The target is a NusG-like N-terminal domain-containing protein from Persicobacter, possibly one domain of a longer chain. NusG-family proteins are known for binding RNA polymerase during transcription.

Target sequence: MKAGWHVLYTQSRKEKVVAERLEEVGLEVFLPLHKVLRQWSDRKKWVEVPLFNSYVFVKLEDDQAYLKALNTKGASWFVQFQGDAARVSQQEIDIMRYMIGQEEQIQATEEAFTEGEKVLIQYGPFRDLTAEIVAIQGGQRVLLRIENLGQGLLLNMEQVALKKM

The binder is a 90-residue helical miniprotein. Starting binder: MNAILKKLYNFFLFTLQQYKKDMDKKIFDAIQKSFEDAYKEFEEEAEKKKDEEEKQEAEQKDLNMLLQRFLAMRFEIEKEIEKRRRRRRQ

Backbone model:
């Protein structure tokens, strides 16, 4: 077993319970949730459901963690390709957290930024990437253009996550 | 339309770019195109659904399928990177 984030297949509609059980035995777990509108007789209600049905992400450090996860009630198997476990990077996990709005807030900085300035992203799923400030937004936020390999990506980020280069 | 599905697609596509420098460009481009084509199919199927409940069920299936496609492509990328490392060691 290789260390890192793995994808655990669980019994349907047991994702939250299995995630809780995995945490109770000391494993680091990520279960992304999103809100969907459900019909309820004569009304509609927002409910929070797993972003991916029957999948829970589990960070495994060693074979003991692997066995603990499989021995957890409701866990079925880890996703595999040709006998090798599917893995996800820490950055990919962090991006999913950011996308669903679970990022931790950081304290404000006193540094001033200007449009066109190159900055280093210090926190969040895009940390250690360089970007260009495209616009200054109100409330300590800026619009960034991430330098990437052939694609443009615009992000709205708080200035405290940035460092001048 | 479903903003979360598109957001996830764009982020998965972006994260795949991190591996571009570590593998053959032609192979990477083929993998990326396969992912992009799968997403286009999801969009086409979503446009056919009109009932709100059917749309939500299709969305959940598409989210699962998008993850599955992403994991498969990550596996293919890791396999190509390891093959390239073995070739360099020889």

Every structure and every outcome described here was computed; nothing was measured in a laboratory.

The target's site has a greasy floor, with V7, Y55 and F57 on strands and L51, F52 and F81 on loops. Beside it runs a helix carrying E92, I95 and M99, and charged D84 sits near the edge. The binder covered this surface with its helices 1 and 3. Each design below was built on the running best, and its swaps come first, so you can pause and guess.

## Design 1: Q56L + L67M + L71T + F75N

All four swaps sat on helix 3. Q56 made an H-bond to the backbone of the target's L37, L67 packed against F52, Y55 and F57, L71 against V7 and F81, and F75 against F81, Q82 and D84. With these swaps, the complex was predicted to form far less readily, so the starting binder remained the running best. No reliable placement emerged, so the new contacts can't be read. Polar T71 and N75 probably suited the greasy floor poorly.

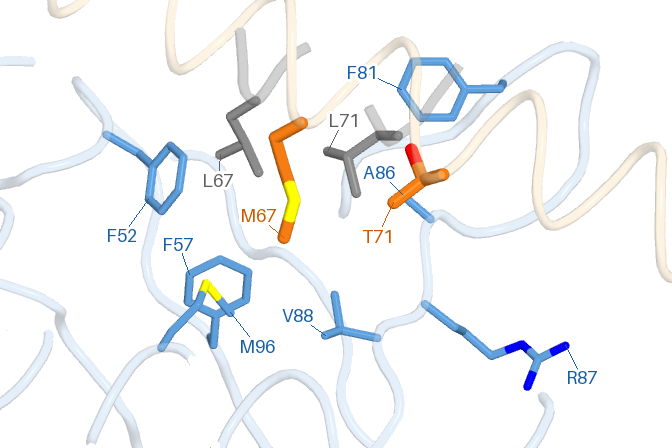
The binder's L67M and L71T, old side chains in gray and new ones in orange, near the target's F52, F57, F81 and M96 in blue. Here and below, any dashes link polar atoms that lie close in one sampled model; the text goes by what most predictions agree on, which may be fewer bonds.

## Design 2: L8F + L71F + A72S + F75G

On helix 1, L8 touched the target's F52 and M99. On helix 3, L71 met V7 and F81, A72 met F81, and F75 covered F81, Q82 and D84. With this set, the binder was predicted to bind the target less avidly, and none of it was kept. F8 reached more of the target, adding L51, M96 and I100, while F71 traded F81 for A86 and V88. S72 stayed on F81, but G75 only grazed F81 and Q82. Glycine has no side chain to pack with, which may have cost more than F8 gained.

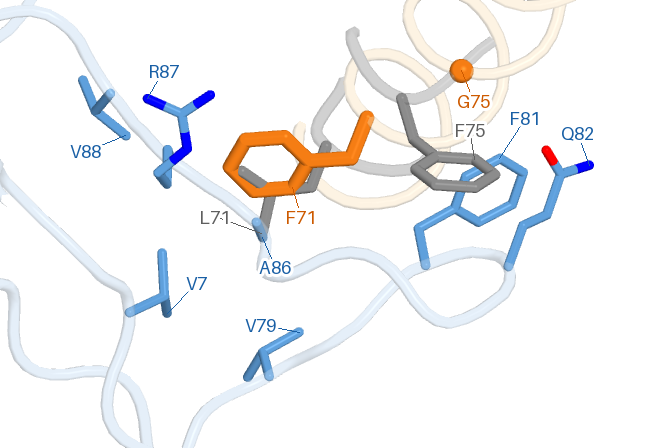
The binder's L71F and F75G beside the target's V7, F81, Q82, A86 and V88.

## Design 3: Q60S

Q60, on helix 3, made an H-bond to the backbone of the target's L51 and packed against N53. The Q60S variant was predicted to bind about as tightly as the running best, which stayed unchanged. S60 gave up L51 but formed an H-bond with N53, and the binder's N64 also reached Y55. One polar contact seems to have stood in for another.

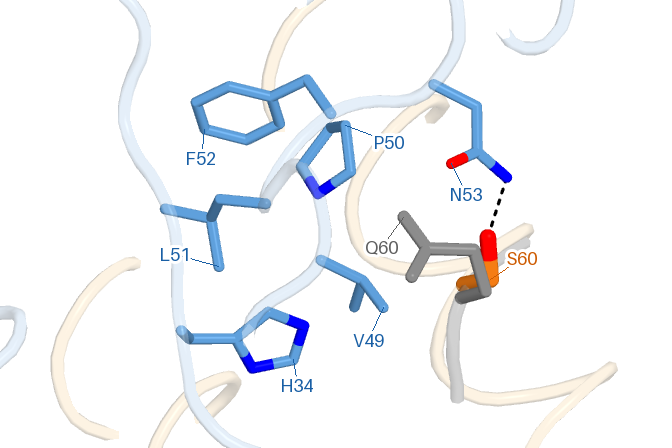
The binder's Q60S near the target's P50, L51, F52 and N53.

## Design 4: L67N + F70Y + L71F + A72V

These were four helix 3 neighbors. L67 lay on the target's F52, Y55 and F57, F70 on E92, L71 on V7 and F81, and A72 on F81. Together the swaps were predicted to hurt binding badly, and they were dropped. No trustworthy pose came out, so the blame can't be divided. A likely contributor is N67, a polar side chain facing three aromatic rings.

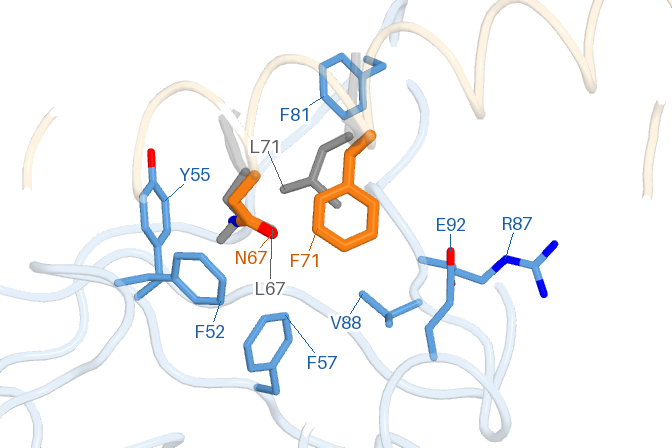
The binder's L67N and L71F near the target's F52, Y55, F57, F81 and E92.

## Design 5: F14K + Q32D + L71R + R74Q

F14, on helix 1, packed against the target's L129, I146 and N148. Q32, on helix 2, had no steady contact. On helix 3, L71 covered V7 and F81, and R74 held E92 through a salt bridge. We'd expect this variant's binding to be far weaker than the running best's, so nothing carried over. Again the pose was too uncertain to read. Putting a charge at position 71, beside greasy V7 and F81, is a plausible part of the trouble.

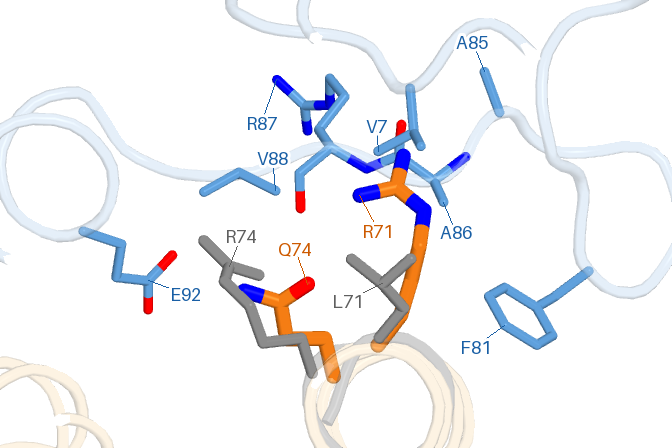
The binder's L71R and R74Q, laid onto the earlier design's pose, near the target's V7, F81, R87 and E92.

## Design 6: L67F

L67 sat mid-helix 3 against the target's F52, Y55 and F57. With F67 in its place, the complex was predicted to form about as readily, and the running best kept L67. F67 held all three aromatics and added V7, but the binder's L63 lost its touch on F52. The larger ring's gain was perhaps offset by that loss.

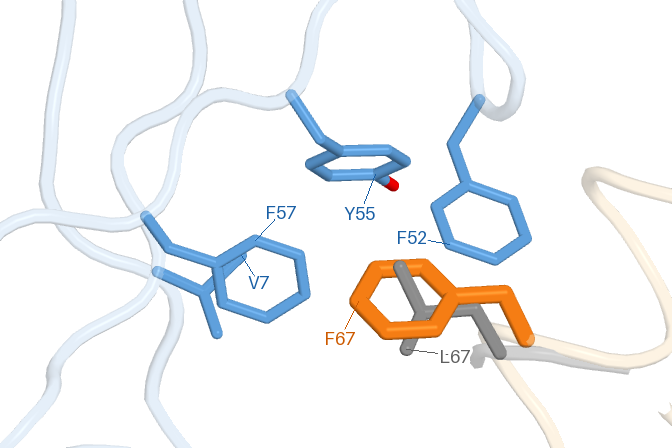
The binder's L67F among the target's V7, F52, Y55 and F57.

## Design 7: F75V

F75, toward the end of helix 3, packed against the target's F81, Q82 and D84. With F75V, the binder was predicted to bind the target more avidly, and V75 entered the running best. V75 let go of Q82, kept F81 and D84, and gained A86. Elsewhere, the binder's F11 reached M96, and K79 formed a salt bridge with D84. The smaller side chain may have allowed a closer fit here.

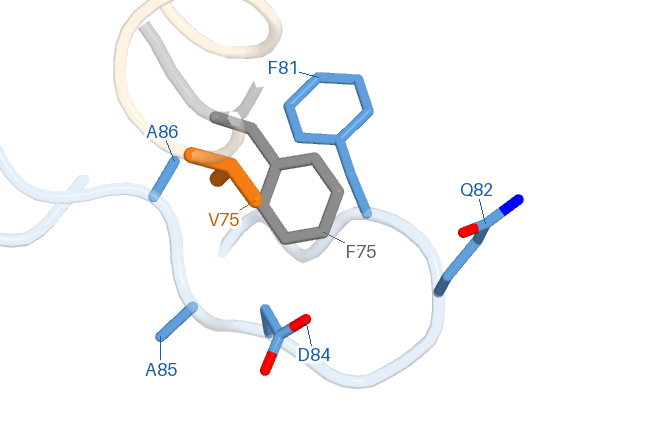
The binder's F75V near the target's F81, Q82, D84 and A86.

## Design 8: L8H

L8, on helix 1, now packed against the target's L51, F52 and M99. The L8H variant was predicted to bind less tightly than the running best, so L8 stayed. H8 kept only L51, and the binder's L63 lost L51 too. K7 picked up M99, including an H-bond to its backbone, without making up the difference. Histidine is more polar than leucine, a likely drawback on this greasy patch.

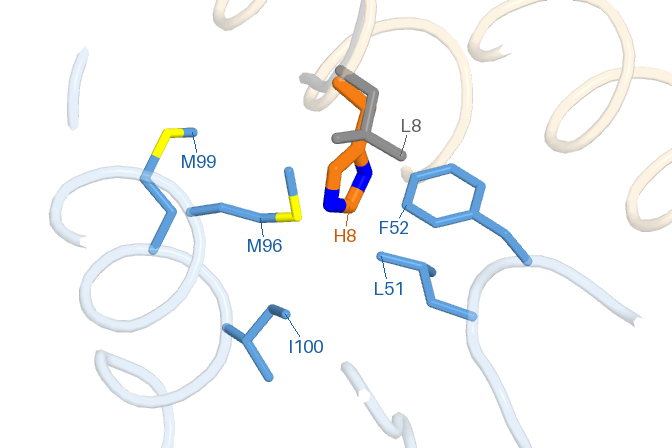
The binder's L8H near the target's L51, F52, M96 and M99.

## Design 9: R74N

R74, on helix 3, made an H-bond to the backbone of the target's R87, plus packing and a salt bridge with E92. The swap to asparagine was predicted to leave binding about the same, and R74 was retained. N74 kept the R87 bond but lost E92, which the binder's F70 now touched instead. F14 also lost L129 and N148, and V75 lost F81. The surviving H-bond may have helped soften the loss of charge pairing.

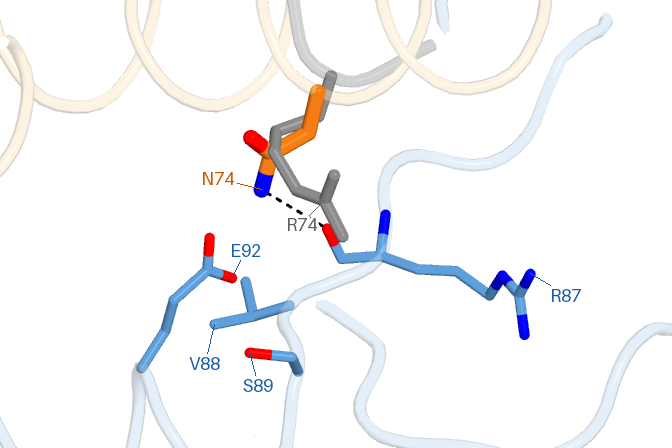
The binder's R74N near the target's R87, V88, S89 and E92.

## Design 10: L63S

L63, on helix 3, packed against the target's L51 and F52. For the L63S variant, we'd expect binding to be weaker than the running best's, so L63 stayed. S63 still touched F52 but not L51, and the binder's Q60 moved its backbone H-bond from L51 to P50. Serine is small and polar, and probably covered too little of this greasy pair.

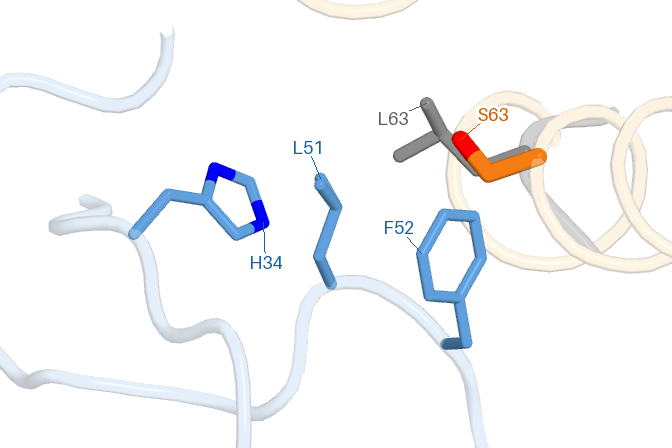
The binder's L63S near the target's H34, L51 and F52.

## Design 11: L71W

L71, at the middle of the helix 3 contact, packed against the target's V7, F81 and A86. After this swap, the complex was predicted to form far less readily, and L71 was restored. Yet W71 touched more of the target, adding Y55, F57, V79 and V88. Meanwhile the binder's F14 lost N148, V75 lost A86, and K79 no longer packed against D84. The contact list alone doesn't explain so large a drop; tryptophan's bulk may have crowded its neighbors.

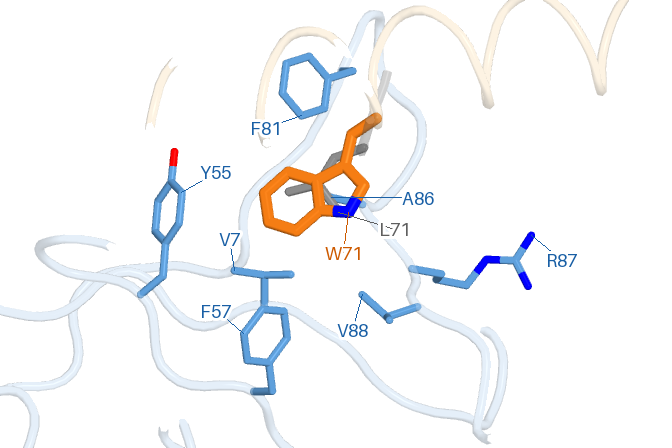
The binder's L71W near the target's V7, Y55, F57, F81, A86 and V88.

## Design 12: L8Y + Q68F + L71A + V75I

L8 met the target's L51, F52 and M99 from helix 1. On helix 3, Q68 made an H-bond to Y55, L71 packed against V7, F81 and A86, and V75 against F81, D84 and A86. With these four, the binder was predicted to bind less avidly, and all were discarded. Y8 lost F52, A71 lost V7, and I75 lost A86. F68 gave up its H-bond but packed against Y55, V79 and F81. Alanine's small size at 71 is one likely weakness, though the set can't isolate it.

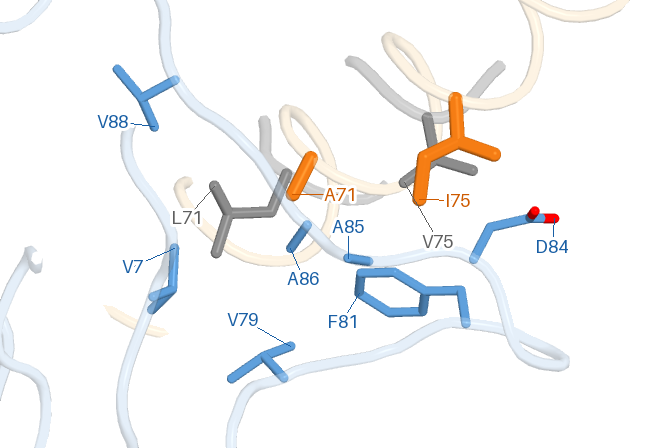
The binder's L71A and V75I near the target's V7, F81, D84 and A86.

## Design 13: F14W + L63I + L67F + K79R

F14, on helix 1, packed against the target's L129, N148 and L149. On helix 3, L63 held L51 and F52, L67 held F52, Y55 and F57, and K79 paired with D84. This variant was predicted to bind more tightly than the running best, and all four swaps were carried forward. W14 moved to I95, I63 kept both its contacts, and F67 added V7. R79 kept the D84 salt bridge and added an H-bond to the backbone of F81. That extra bond may have helped, but the credit belongs to the set.

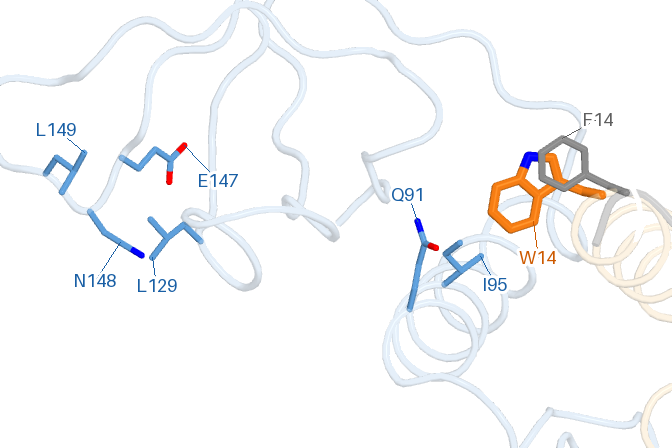
The binder's F14W near the target's I95, L129, N148 and L149.

## Design 14: K7I + F11Y + Q60E + F67Y

On helix 1, K7 only brushed the target's M99 and Q102, while F11 packed against E92, I95, M96 and M99. On helix 3, Q60 held the L51 backbone and N53, and F67 covered V7, F52, Y55 and F57. Together these swaps were predicted to hurt binding badly, and none was kept. I7 packed against M99 and F126. Y11 gained H-bonds to S89 and Q91 but lost both methionines, E60 lost its L51 bond, and Y67 traded V7 for an H-bond to E92. The more polar Y11 may have suited the methionines less well.

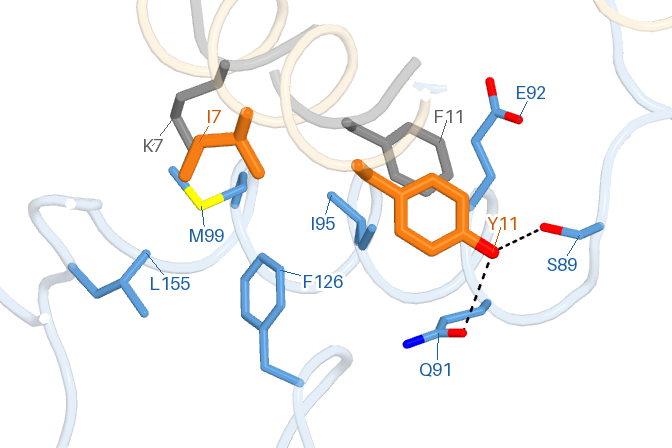
The binder's K7I and F11Y, with the old binder laid onto the new pose, near the target's S89, Q91, I95, M99 and F126.

## Design 15: L8H + F11R + I63V + V75M

On helix 1, L8 packed against the target's L51 and F52, and F11 against E92, I95, M96 and M99. On helix 3, I63 held L51 and F52, and V75 held F81, D84 and A86. We'd expect binding to be far weaker than the running best's, which stayed intact. H8 kept only L51, R11 only M99, and V63 only F52, while M75 shifted to A85 and A86. A charged arginine facing I95 and two methionines is a likely contributor.

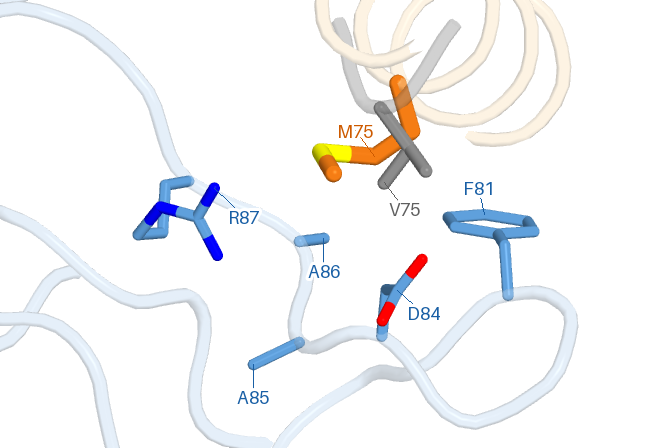
The binder's V75M, with the old binder laid onto the new pose, near the target's F81, D84, A85 and A86.

## Design 16: N10Y

N10, on helix 1, had no steady contact with the target. With Y10, the complex was predicted to form about as readily, and N10 was kept. Y10 merely skimmed the target's L149, G150 and Q151, probably too lightly to matter.

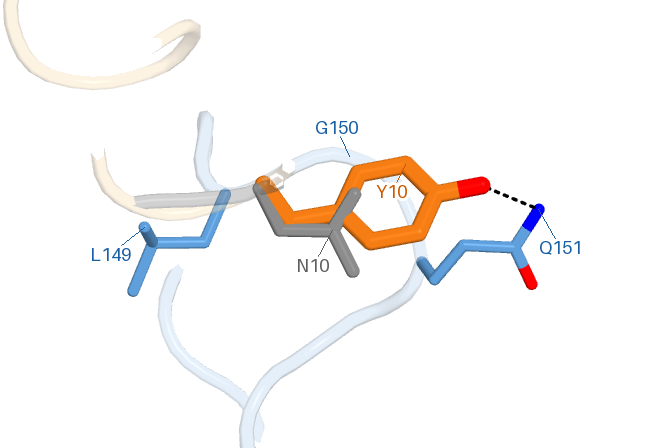
The binder's N10Y, with the old binder laid onto the new pose, near the target's L149, G150 and Q151.

## What this target wants from a binder

The overall best was design 13, predicted to bind better than the start. It carries F14W, L63I, L67F, F75V and K79R.

Final binder: MNAILKKLYNFFLWTLQQYKKDMDKKIFDAIQKSFEDAYKEFEEEAEKKKDEEEKQEAEQKDINMLFQRFLAMRVEIEREIEKRRRRRRQ

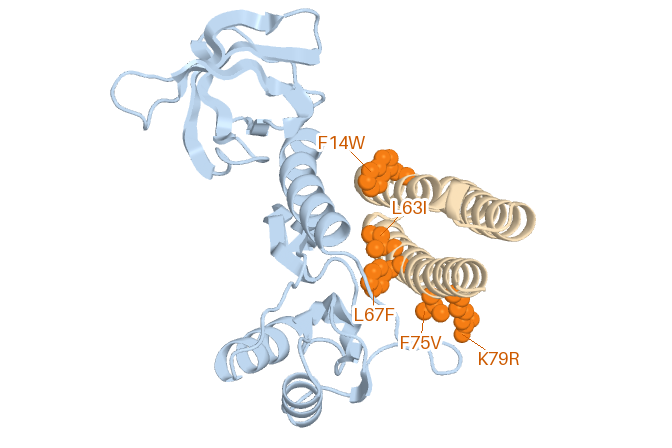
The whole final complex, with the target in pale blue, the binder in pale orange, and the side chains changed from the start as orange spheres.

The predictions favor a greasy core on helix 3. Position 63 wants leucine or isoleucine over the target's L51 and F52; serine was predicted to weaken binding. Position 67 took leucine or phenylalanine equally well when tested alone. Position 71 wants leucine: tryptophan alone was predicted to be far worse, and every set that changed this residue also lost ground. At 75, valine was favored over phenylalanine.

On helix 1, leucine at 8 was favored over histidine. Phenylalanine at 11 suits I95, M96 and M99, though tyrosine and arginine failed there only within sets. Tryptophan at 14 came with a winning set, so its own worth is unproven.

Around this core, polar and charged side chains have their place. Lysine or arginine at 79 can pair with D84. R74 pairs with E92, yet asparagine was predicted to do about as well. Serine was likewise tolerated at 60, where glutamine holds the L51 backbone.

The main things to avoid are polar or undersized side chains over the greasy floor and oversized ones at 71. More contacts did not always mean stronger predicted binding.